User: The target is archaeal 30S ribosomal protein S8: MKNIVKMSQDIVADALNQIMNAKKAGKDSVKLKRHSKFLLSLLALGKLKGYISDYSLKEKNLKIKFSNLNFCKAVKPRYVVKILNMDKYVKRYLPARDIGALIITTNQGLMTHQTALDKNLGGSLIAYFY

The starting minibinder is: GREEELARLEAEYRETRRVDKAHLDAANRLQDEKGAENGGEHVDEPLSPEGYDADNDYFNARAALLEFLAQ

The two are predicted to dock like this:
């Protein structure tokens, strides 16, 4: 029969790709028509960590400004991650142990790998910034 | 009103959290089994398509509830 349409699965990956495309074109912002509350939570965390300078919704368009951002990407597939194995993913995706942010979904919320380690939480790996 | 909307958002948050946790627990158990079969070495375990959807649903519901509470 039929797969349910999975409209929201690509929103985060598409947004991060468009940010990188805009950055490669010499821009400091991008405007997106597709967005979700999950994406907004990711951007809020990116803003807290200094990679996103601002974001706003106006008439169904999400405008994202970025600063101090060299790279961002969604992780595909999303891997299950435990505290014990977190370092392997940090080394895989980030340029150095103390540079960048690996973003983890946990049952206590969305957080960076550093916060997840402090709270002793595992979850799933969704994206990274550096 | 406001109390009714909060009840809807809390119910959705609790249900999506419960479903997401179930998928994460299952994936963690599978990873443990595969790791044991791999001599105790780490094995990548991708989140299932259902777990992927559950994550998205949970974090969308969580964000909606937090936004409402911040009003």
């Amino acid at each position: 029969m039929k797969n349910i349409v999975k409209m929201s699965q690509d929103i985060v990956a598409d947004a991060l790709n468009q940010i990188m495309n805009a950055k490669k074109a010499g821009k400091d912002s991008v405007k997106l028509k597709r967005h979700s509350k999950f994406l907004l939570s990711l951007l809020a965390l990116g803003k807290l960590k200094g990679y996103i300078s601002d974001y706003s919704l106006k008439e169904k368009n999400l405008k994202i400004k970025f600063s101090n951002l060299n790279f961002c990407k969604a992780v595909k597939p999303r891997y299950v991650v435990k505290i014990l194995n977190m370092d392997k993913y940090v080394k895989r995706y980030l340029p150095a142990r103390d540079i960048g942010a690996l973003i983890i979904t946990t049952n206590q919320g969305l957080m960076t790998h550093q916060t997840a380690l402090d709270k002793n939480l595992g979850g799933s790996l969704i994206a990274y910034f550096y | 009103g406001r109390e009714e909307e909060l009840a809807r958002l809390e119910a959705e948050y609790r249900e999506t959290r419960r479903v997401d946790k179930a998928h994460l627990d299952a994936a963690n158990r599978l990873q443990d089994e595969k790791g044991a079969e791999n001599g105790g070495e780490h094995v990548d375990e991708p989140l299932s398509p259902e777990g992927y959807d559950a994550d998205n649903d949970y974090f969308n519901a969580r964000a909606a509830l937090l936004e409402f509470l911040a009003q």

Reply: Every structure here is computed, and every outcome comes from comparing modelled interfaces rather than from measurement.

User: What does Arg62Leu do to the binder?

Reply: Arg62, in the binder's second helix, hydrogen-bonds to the backbone of target Gln108 and rests against Gly109. With leucine, predicted affinity is lower, so the starting design remains the baseline. The variant cannot be placed reliably on the target; a hydrophobic side chain may be ill suited beside this polar backbone.

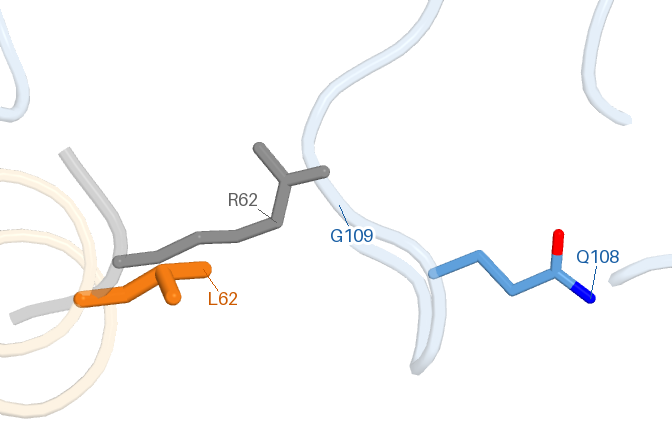
Arg62Leu near target Gln108 and Gly109, with the old side chain gray, the new one orange and target residues blue. Throughout, dashed lines are the polar contacts of just the one model drawn; the text counts only contacts that most of the models share.

User: And Asn60Trp, in the same helix?

Reply: Asn60 hydrogen-bonds to the backbone of target Lys37 and Phe38. Predicted affinity is far lower after this change, and no dependable binding arrangement emerges. Tryptophan is probably too bulky to stand in for a small amide so close to the target's main chain.

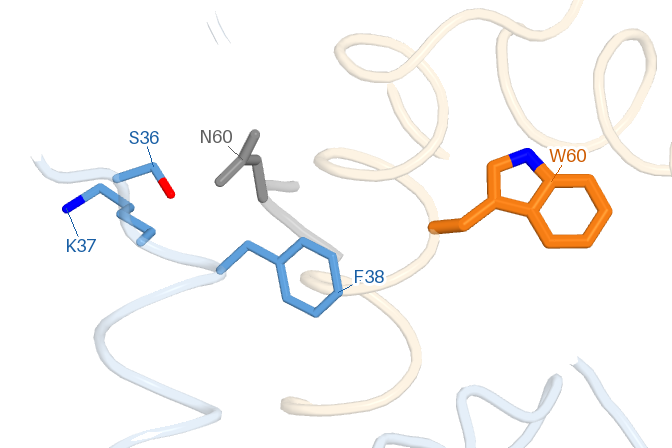
Asn60Trp, overlaid on the baseline's pose, beside target Ser36, Lys37 and Phe38.

User: What about Leu47Phe?

Reply: Leu47, in the binder's loop, pairs backbone to backbone with target Arg78 and touches both it and Ser124. Phenylalanine gives lower predicted affinity and an uncertain placement. The rigid ring may fit poorly enough to disturb that pairing.

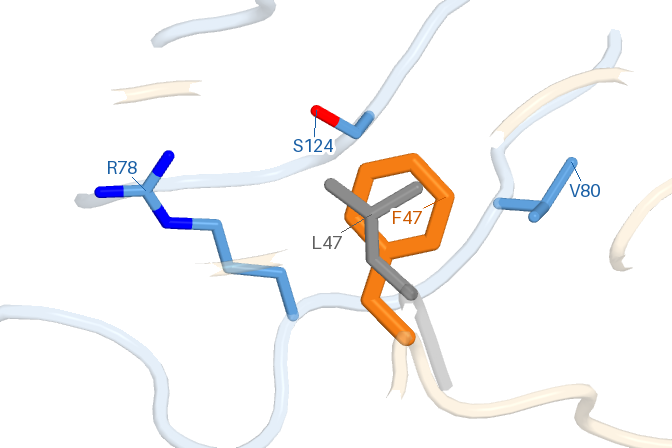
Leu47Phe with target Arg78, Val80 and Ser124.

User: How does Asp44Ala + Phe59Tyr fare?

Reply: Loop residue Asp44 forms a salt bridge with target Arg92, hydrogen-bonds to Tyr89 and lies against Tyr79 and Tyr89. Binder Phe59, in the second helix, nestles among target Phe38, Thr105, Gly109 and Leu110. The pair has much lower predicted affinity, with no trustworthy pose. Removing the charge or burying a hydroxyl could be responsible, but this step cannot separate them.

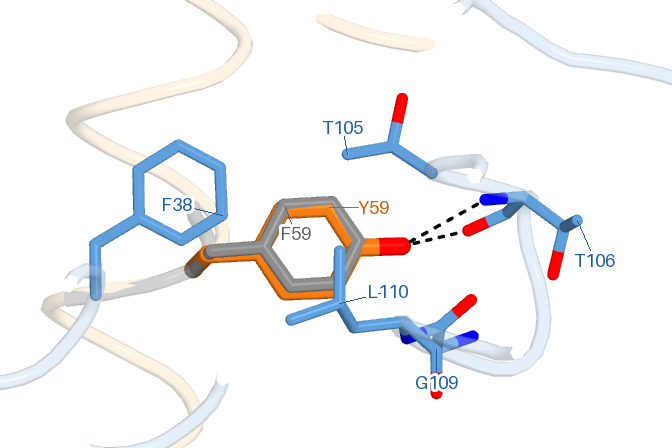
Phe59Tyr among target Phe38, Thr105, Gly109 and Leu110.

User: And Asp53Ala + Arg62Phe?

Reply: From the second helix, Asp53 hydrogen-bonds to target Gln9, while Arg62 meets target Gln108 and Gly109. Predicted affinity comes out lower, and the binder's position is again unclear. Losing either polar side chain might account for it.

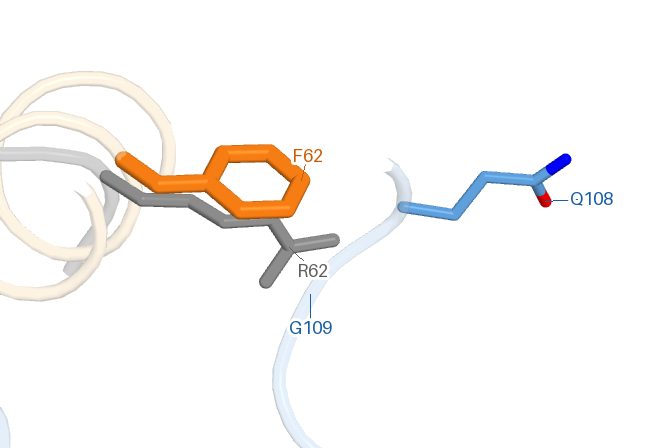
Arg62Phe beside target Gln108 and Gly109.

User: What happens with Gly35Glu?

Reply: Gly35, in the first helix, has no consistent contact with the target. Predicted affinity is higher with glutamate, which joins the baseline. Glu35 forms a salt bridge with target Lys82, and binder Glu45 now touches target Val80. A second acid near that lysine, alongside binder Asp32, plausibly improves the charge match.

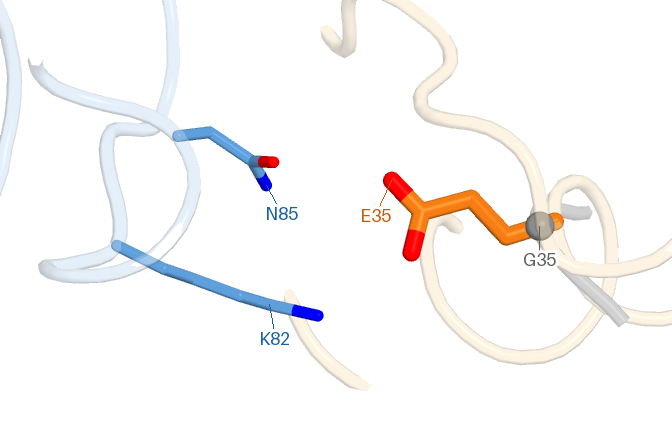
Gly35Glu with target Lys82 and Asn85.

User: What does Asp44Glu do?

Reply: Asp44 engages target Tyr79, Tyr89 and Arg92. Lengthening it lowers predicted affinity, so aspartate stays. Glutamate keeps those partners and adds a salt bridge to target Lys88, but binder His42 and Glu45 lose their packing against target Tyr89 and Val80, respectively. The extra length seems to displace the surrounding loop.

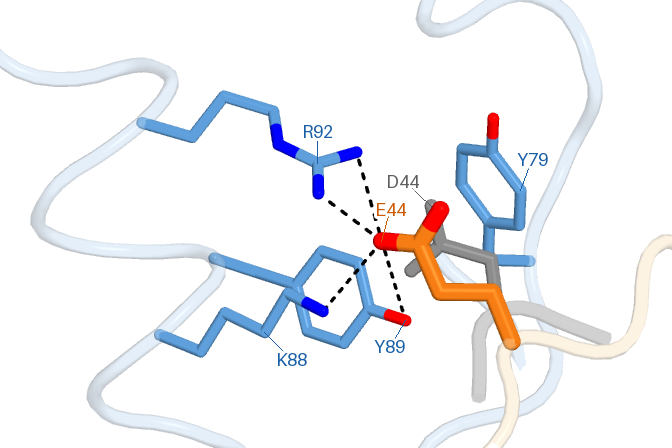
Asp44Glu among target Tyr79, Lys88, Tyr89 and Arg92.

User: And Arg17Val?

Reply: Arg17, in the first helix, only grazes target Asn107. With valine, predicted affinity is far lower, and the complex has no reliable arrangement. So faint a contact does not explain the size of the loss.

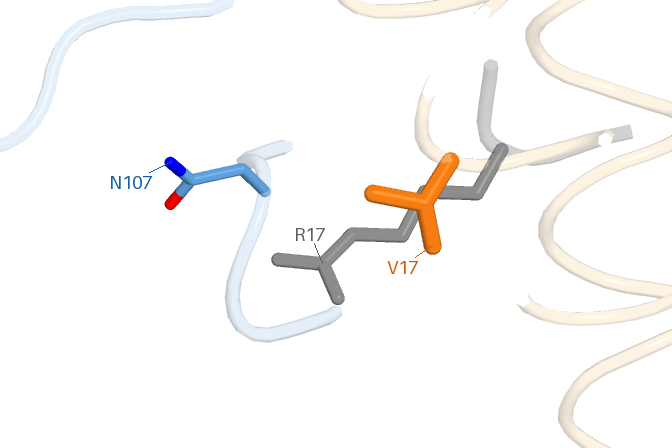
Arg17Val near target Asn107.

User: How about Asp20Phe + Tyr52Phe?

Reply: Asp20, in the first helix, makes no lasting target contact. Tyr52, in the second, touches target Met7, Asp10 and Arg78 and hydrogen-bonds to Asp10. Together the changes give higher predicted affinity, and both enter the baseline.

Phe20 covers target Thr105 and Ser124, while Phe52 keeps only target Arg78. Binder Arg17, Leu24 and Ala27 gain contacts with target Asn107, Gly123 and Val80, respectively, though some packing elsewhere is lost. The first helix appears better engaged, but neither change can be credited alone.

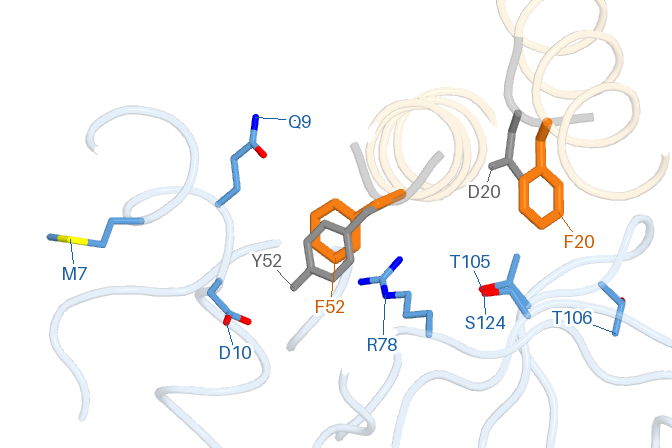
Asp20Phe + Tyr52Phe with target Met7, Asp10, Arg78, Thr105 and Ser124.

User: What does Phe20Tyr do from there?

Reply: Phe20 lies against target Thr105 and Ser124. Adding the hydroxyl makes predicted affinity higher, and tyrosine is carried forward. Tyr20 hydrogen-bonds to the side chain of target Thr105 and the backbone of Thr105 and Thr106, and touches both residues and Asn107. A ring with a polar tip probably suits this surface, which offers hydrogen-bond partners as well as room to pack.

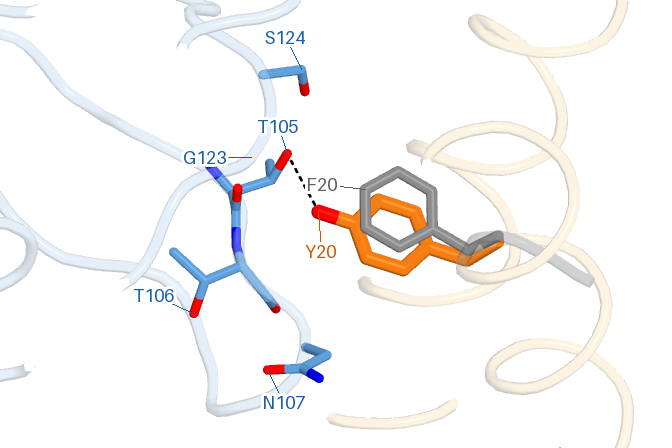
Phe20Tyr beside target Thr105, Thr106, Asn107 and Ser124.

User: And Asn56Ile?

Reply: Asn56, in the second helix, touches target Phe38 and hydrogen-bonds to Arg78. This step leaves predicted affinity much lower. Isoleucine still meets Phe38 but cannot make the hydrogen bond, and binder Arg17 and Tyr20 lose theirs to target Asn107 and Thr105. Target Arg78 likely needs a polar partner here.

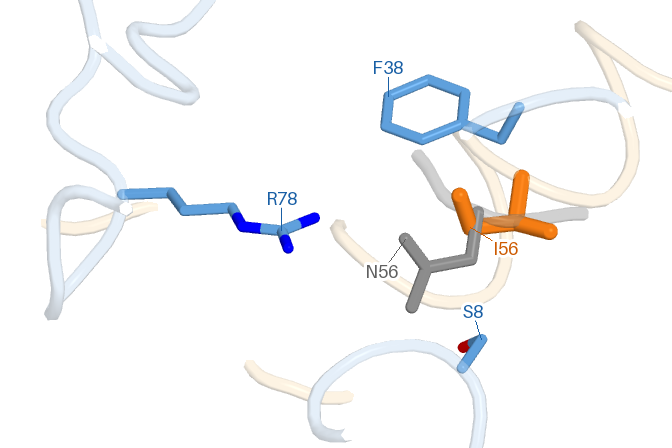
Asn56Ile with target Ser8, Phe38 and Arg78.

User: What about Glu45Arg + Asn60Trp?

Reply: Loop residue Glu45 touches target Val80 and pairs with its backbone, while Asn60 bonds to the backbone of target Phe38. Predicted affinity is far lower, and neither change is kept. Arg45 preserves its contacts, whereas Trp60 gives up the hydrogen bond and leans on target Lys37. Binder Tyr20 also loses hydrogen bonds. Tryptophan is the likelier cause, since it was damaging alone.

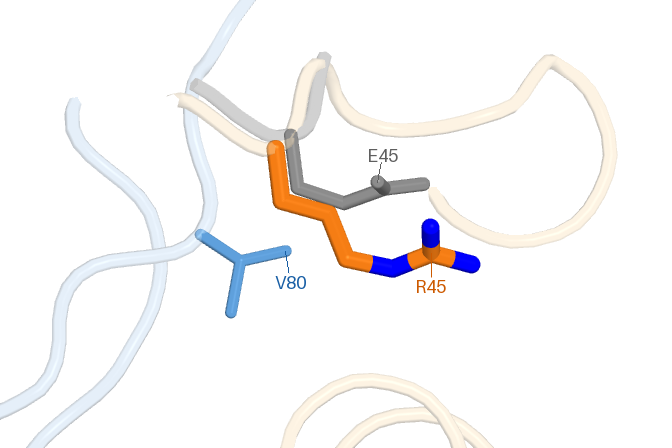
Glu45Arg beside target Val80.

User: How does Phe59Ile fare?

Reply: Phe59 occupies the patch formed by target Phe38, Thr105, Gly109 and Leu110. Isoleucine brings higher predicted affinity and becomes part of the baseline. It touches the same residues, while binder Tyr20 trades some hydrogen bonds with target Thr105 and Thr106 for bonds to Ser124, and binder Arg17 settles against target Asn107. A smaller hydrophobic side chain may let the helices seat more comfortably.

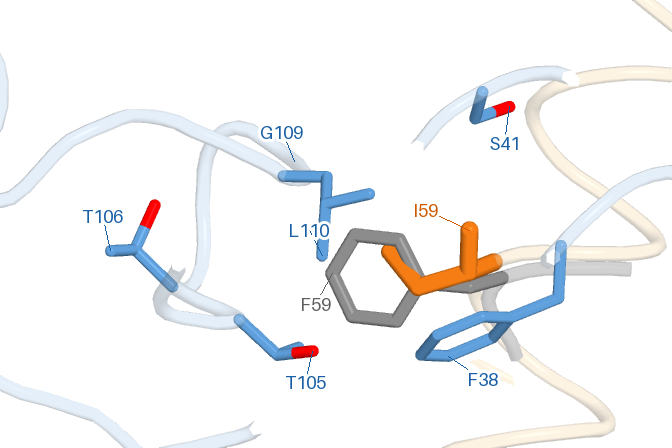
Phe59Ile among target Phe38, Ser41, Thr105, Gly109 and Leu110.

User: And Asn56His?

Reply: In this baseline, Asn56 just hydrogen-bonds to target Arg78. Predicted affinity is about the same, so asparagine stays. Histidine keeps that bond and adds packing against target Phe38 and Arg78, while binder Asp53 loses its bond to target Ser8. The contrast with isoleucine suggests that the polar link to Arg78 matters most.

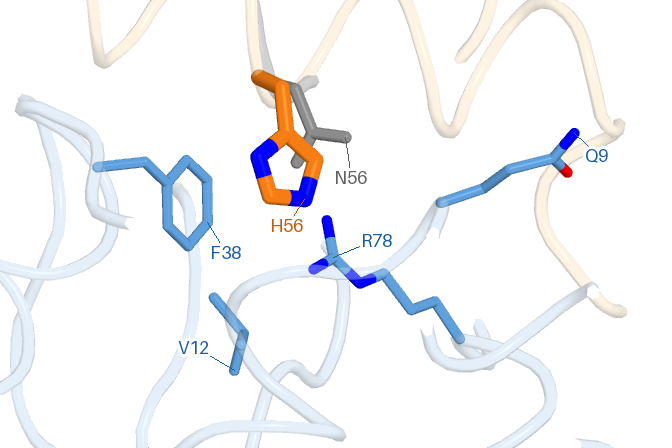
Asn56His with target Gln9, Val12, Phe38 and Arg78.

User: What happens with Asn56Tyr + Ile59Gln?

Reply: Asn56 bonds to target Arg78, and Ile59 fills the patch around target Phe38 and Leu110. Much lower predicted affinity follows. Tyr56 reaches target Ile11, Ser36 and Phe38 but drops the Arg78 bond. Gln59 loses target Gly109 and puts an amide on a largely nonpolar surface. Either change, or both, could explain the loss.

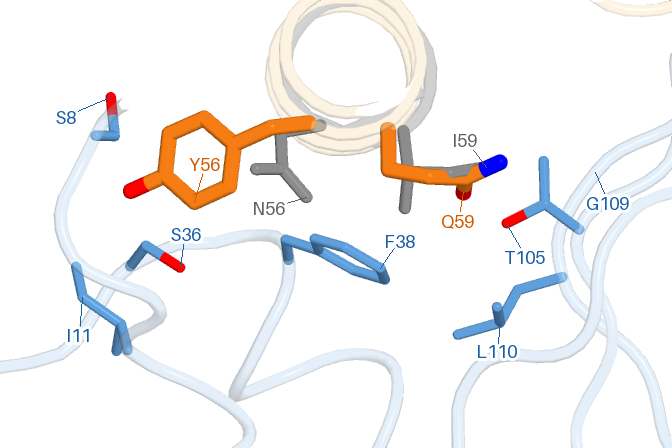
Asn56Tyr + Ile59Gln with target Ile11, Ser36, Phe38, Thr105, Gly109 and Leu110.

User: And Arg62Asn?

Reply: Arg62 still bonds to the backbone of target Gln108 and rests on Gly109. Predicted affinity is essentially unchanged, and the baseline keeps arginine. Asn62 merely brushes Gly109, so the hydrogen bond looks dispensable. The earlier losses involving leucine and phenylalanine, though on a different baseline, may instead reflect a preference for polarity.

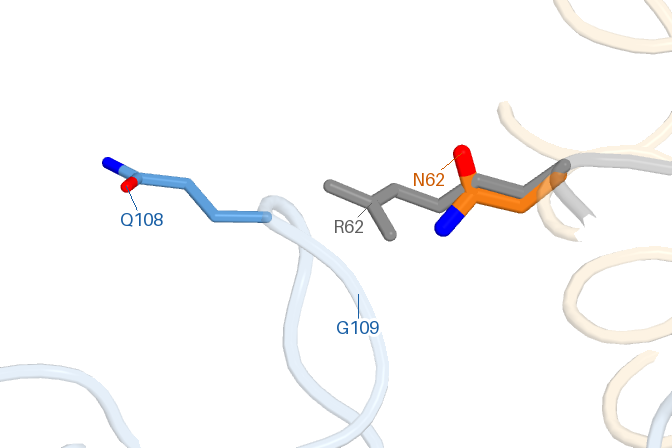
Arg62Asn near target Gln108 and Gly109.

User: Which design ranks highest, and what does this target want?

Reply: The best carries Asp20Tyr + Gly35Glu + Tyr52Phe + Phe59Ile, with a confidently modelled interface and far higher predicted affinity than the start. Its sequence is: GREEELARLEAEYRETRRVYKAHLDAANRLQDEKEAENGGEHVDEPLSPEGFDADNDYINARAALLEFLAQ

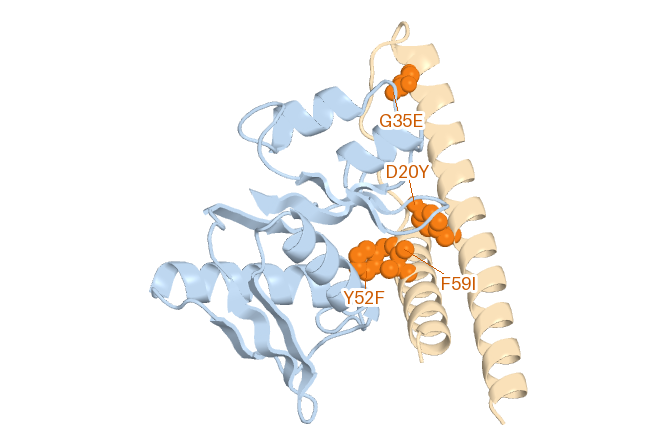
The whole final complex, with the target pale blue, the binder pale orange and side chains that differ from the start as orange spheres.

In the binder's first helix, the predictions favor tyrosine at 20, packing and hydrogen-bonding around target Thr105 and Ser124, and arginine over valine at 17, beside target Asn107. They prefer glutamate to glycine at 35, although its salt bridge is absent from the final model, where binder Gln31 and Asp32 hold target Lys82.

In the loop, they favor a short acid at 44 facing target Arg92, and leucine at 47, with binder positions 45 and 47 pairing along the backbone of target Val80 and Arg78.

In the second helix, they favor a compact hydrophobic residue at 59 against target Phe38 and Leu110, a hydrogen-bond partner for target Arg78 at 56, a small amide at 60 and a polar residue at 62. Phenylalanine fits at 52, though its own contribution is unknown.

The predictions argue against extra bulk at 47 or 60, a longer acid at 44, and purely hydrophobic side chains at 56 or 62. Polar groups at 59 also look unfavorable, but they appear only in paired changes.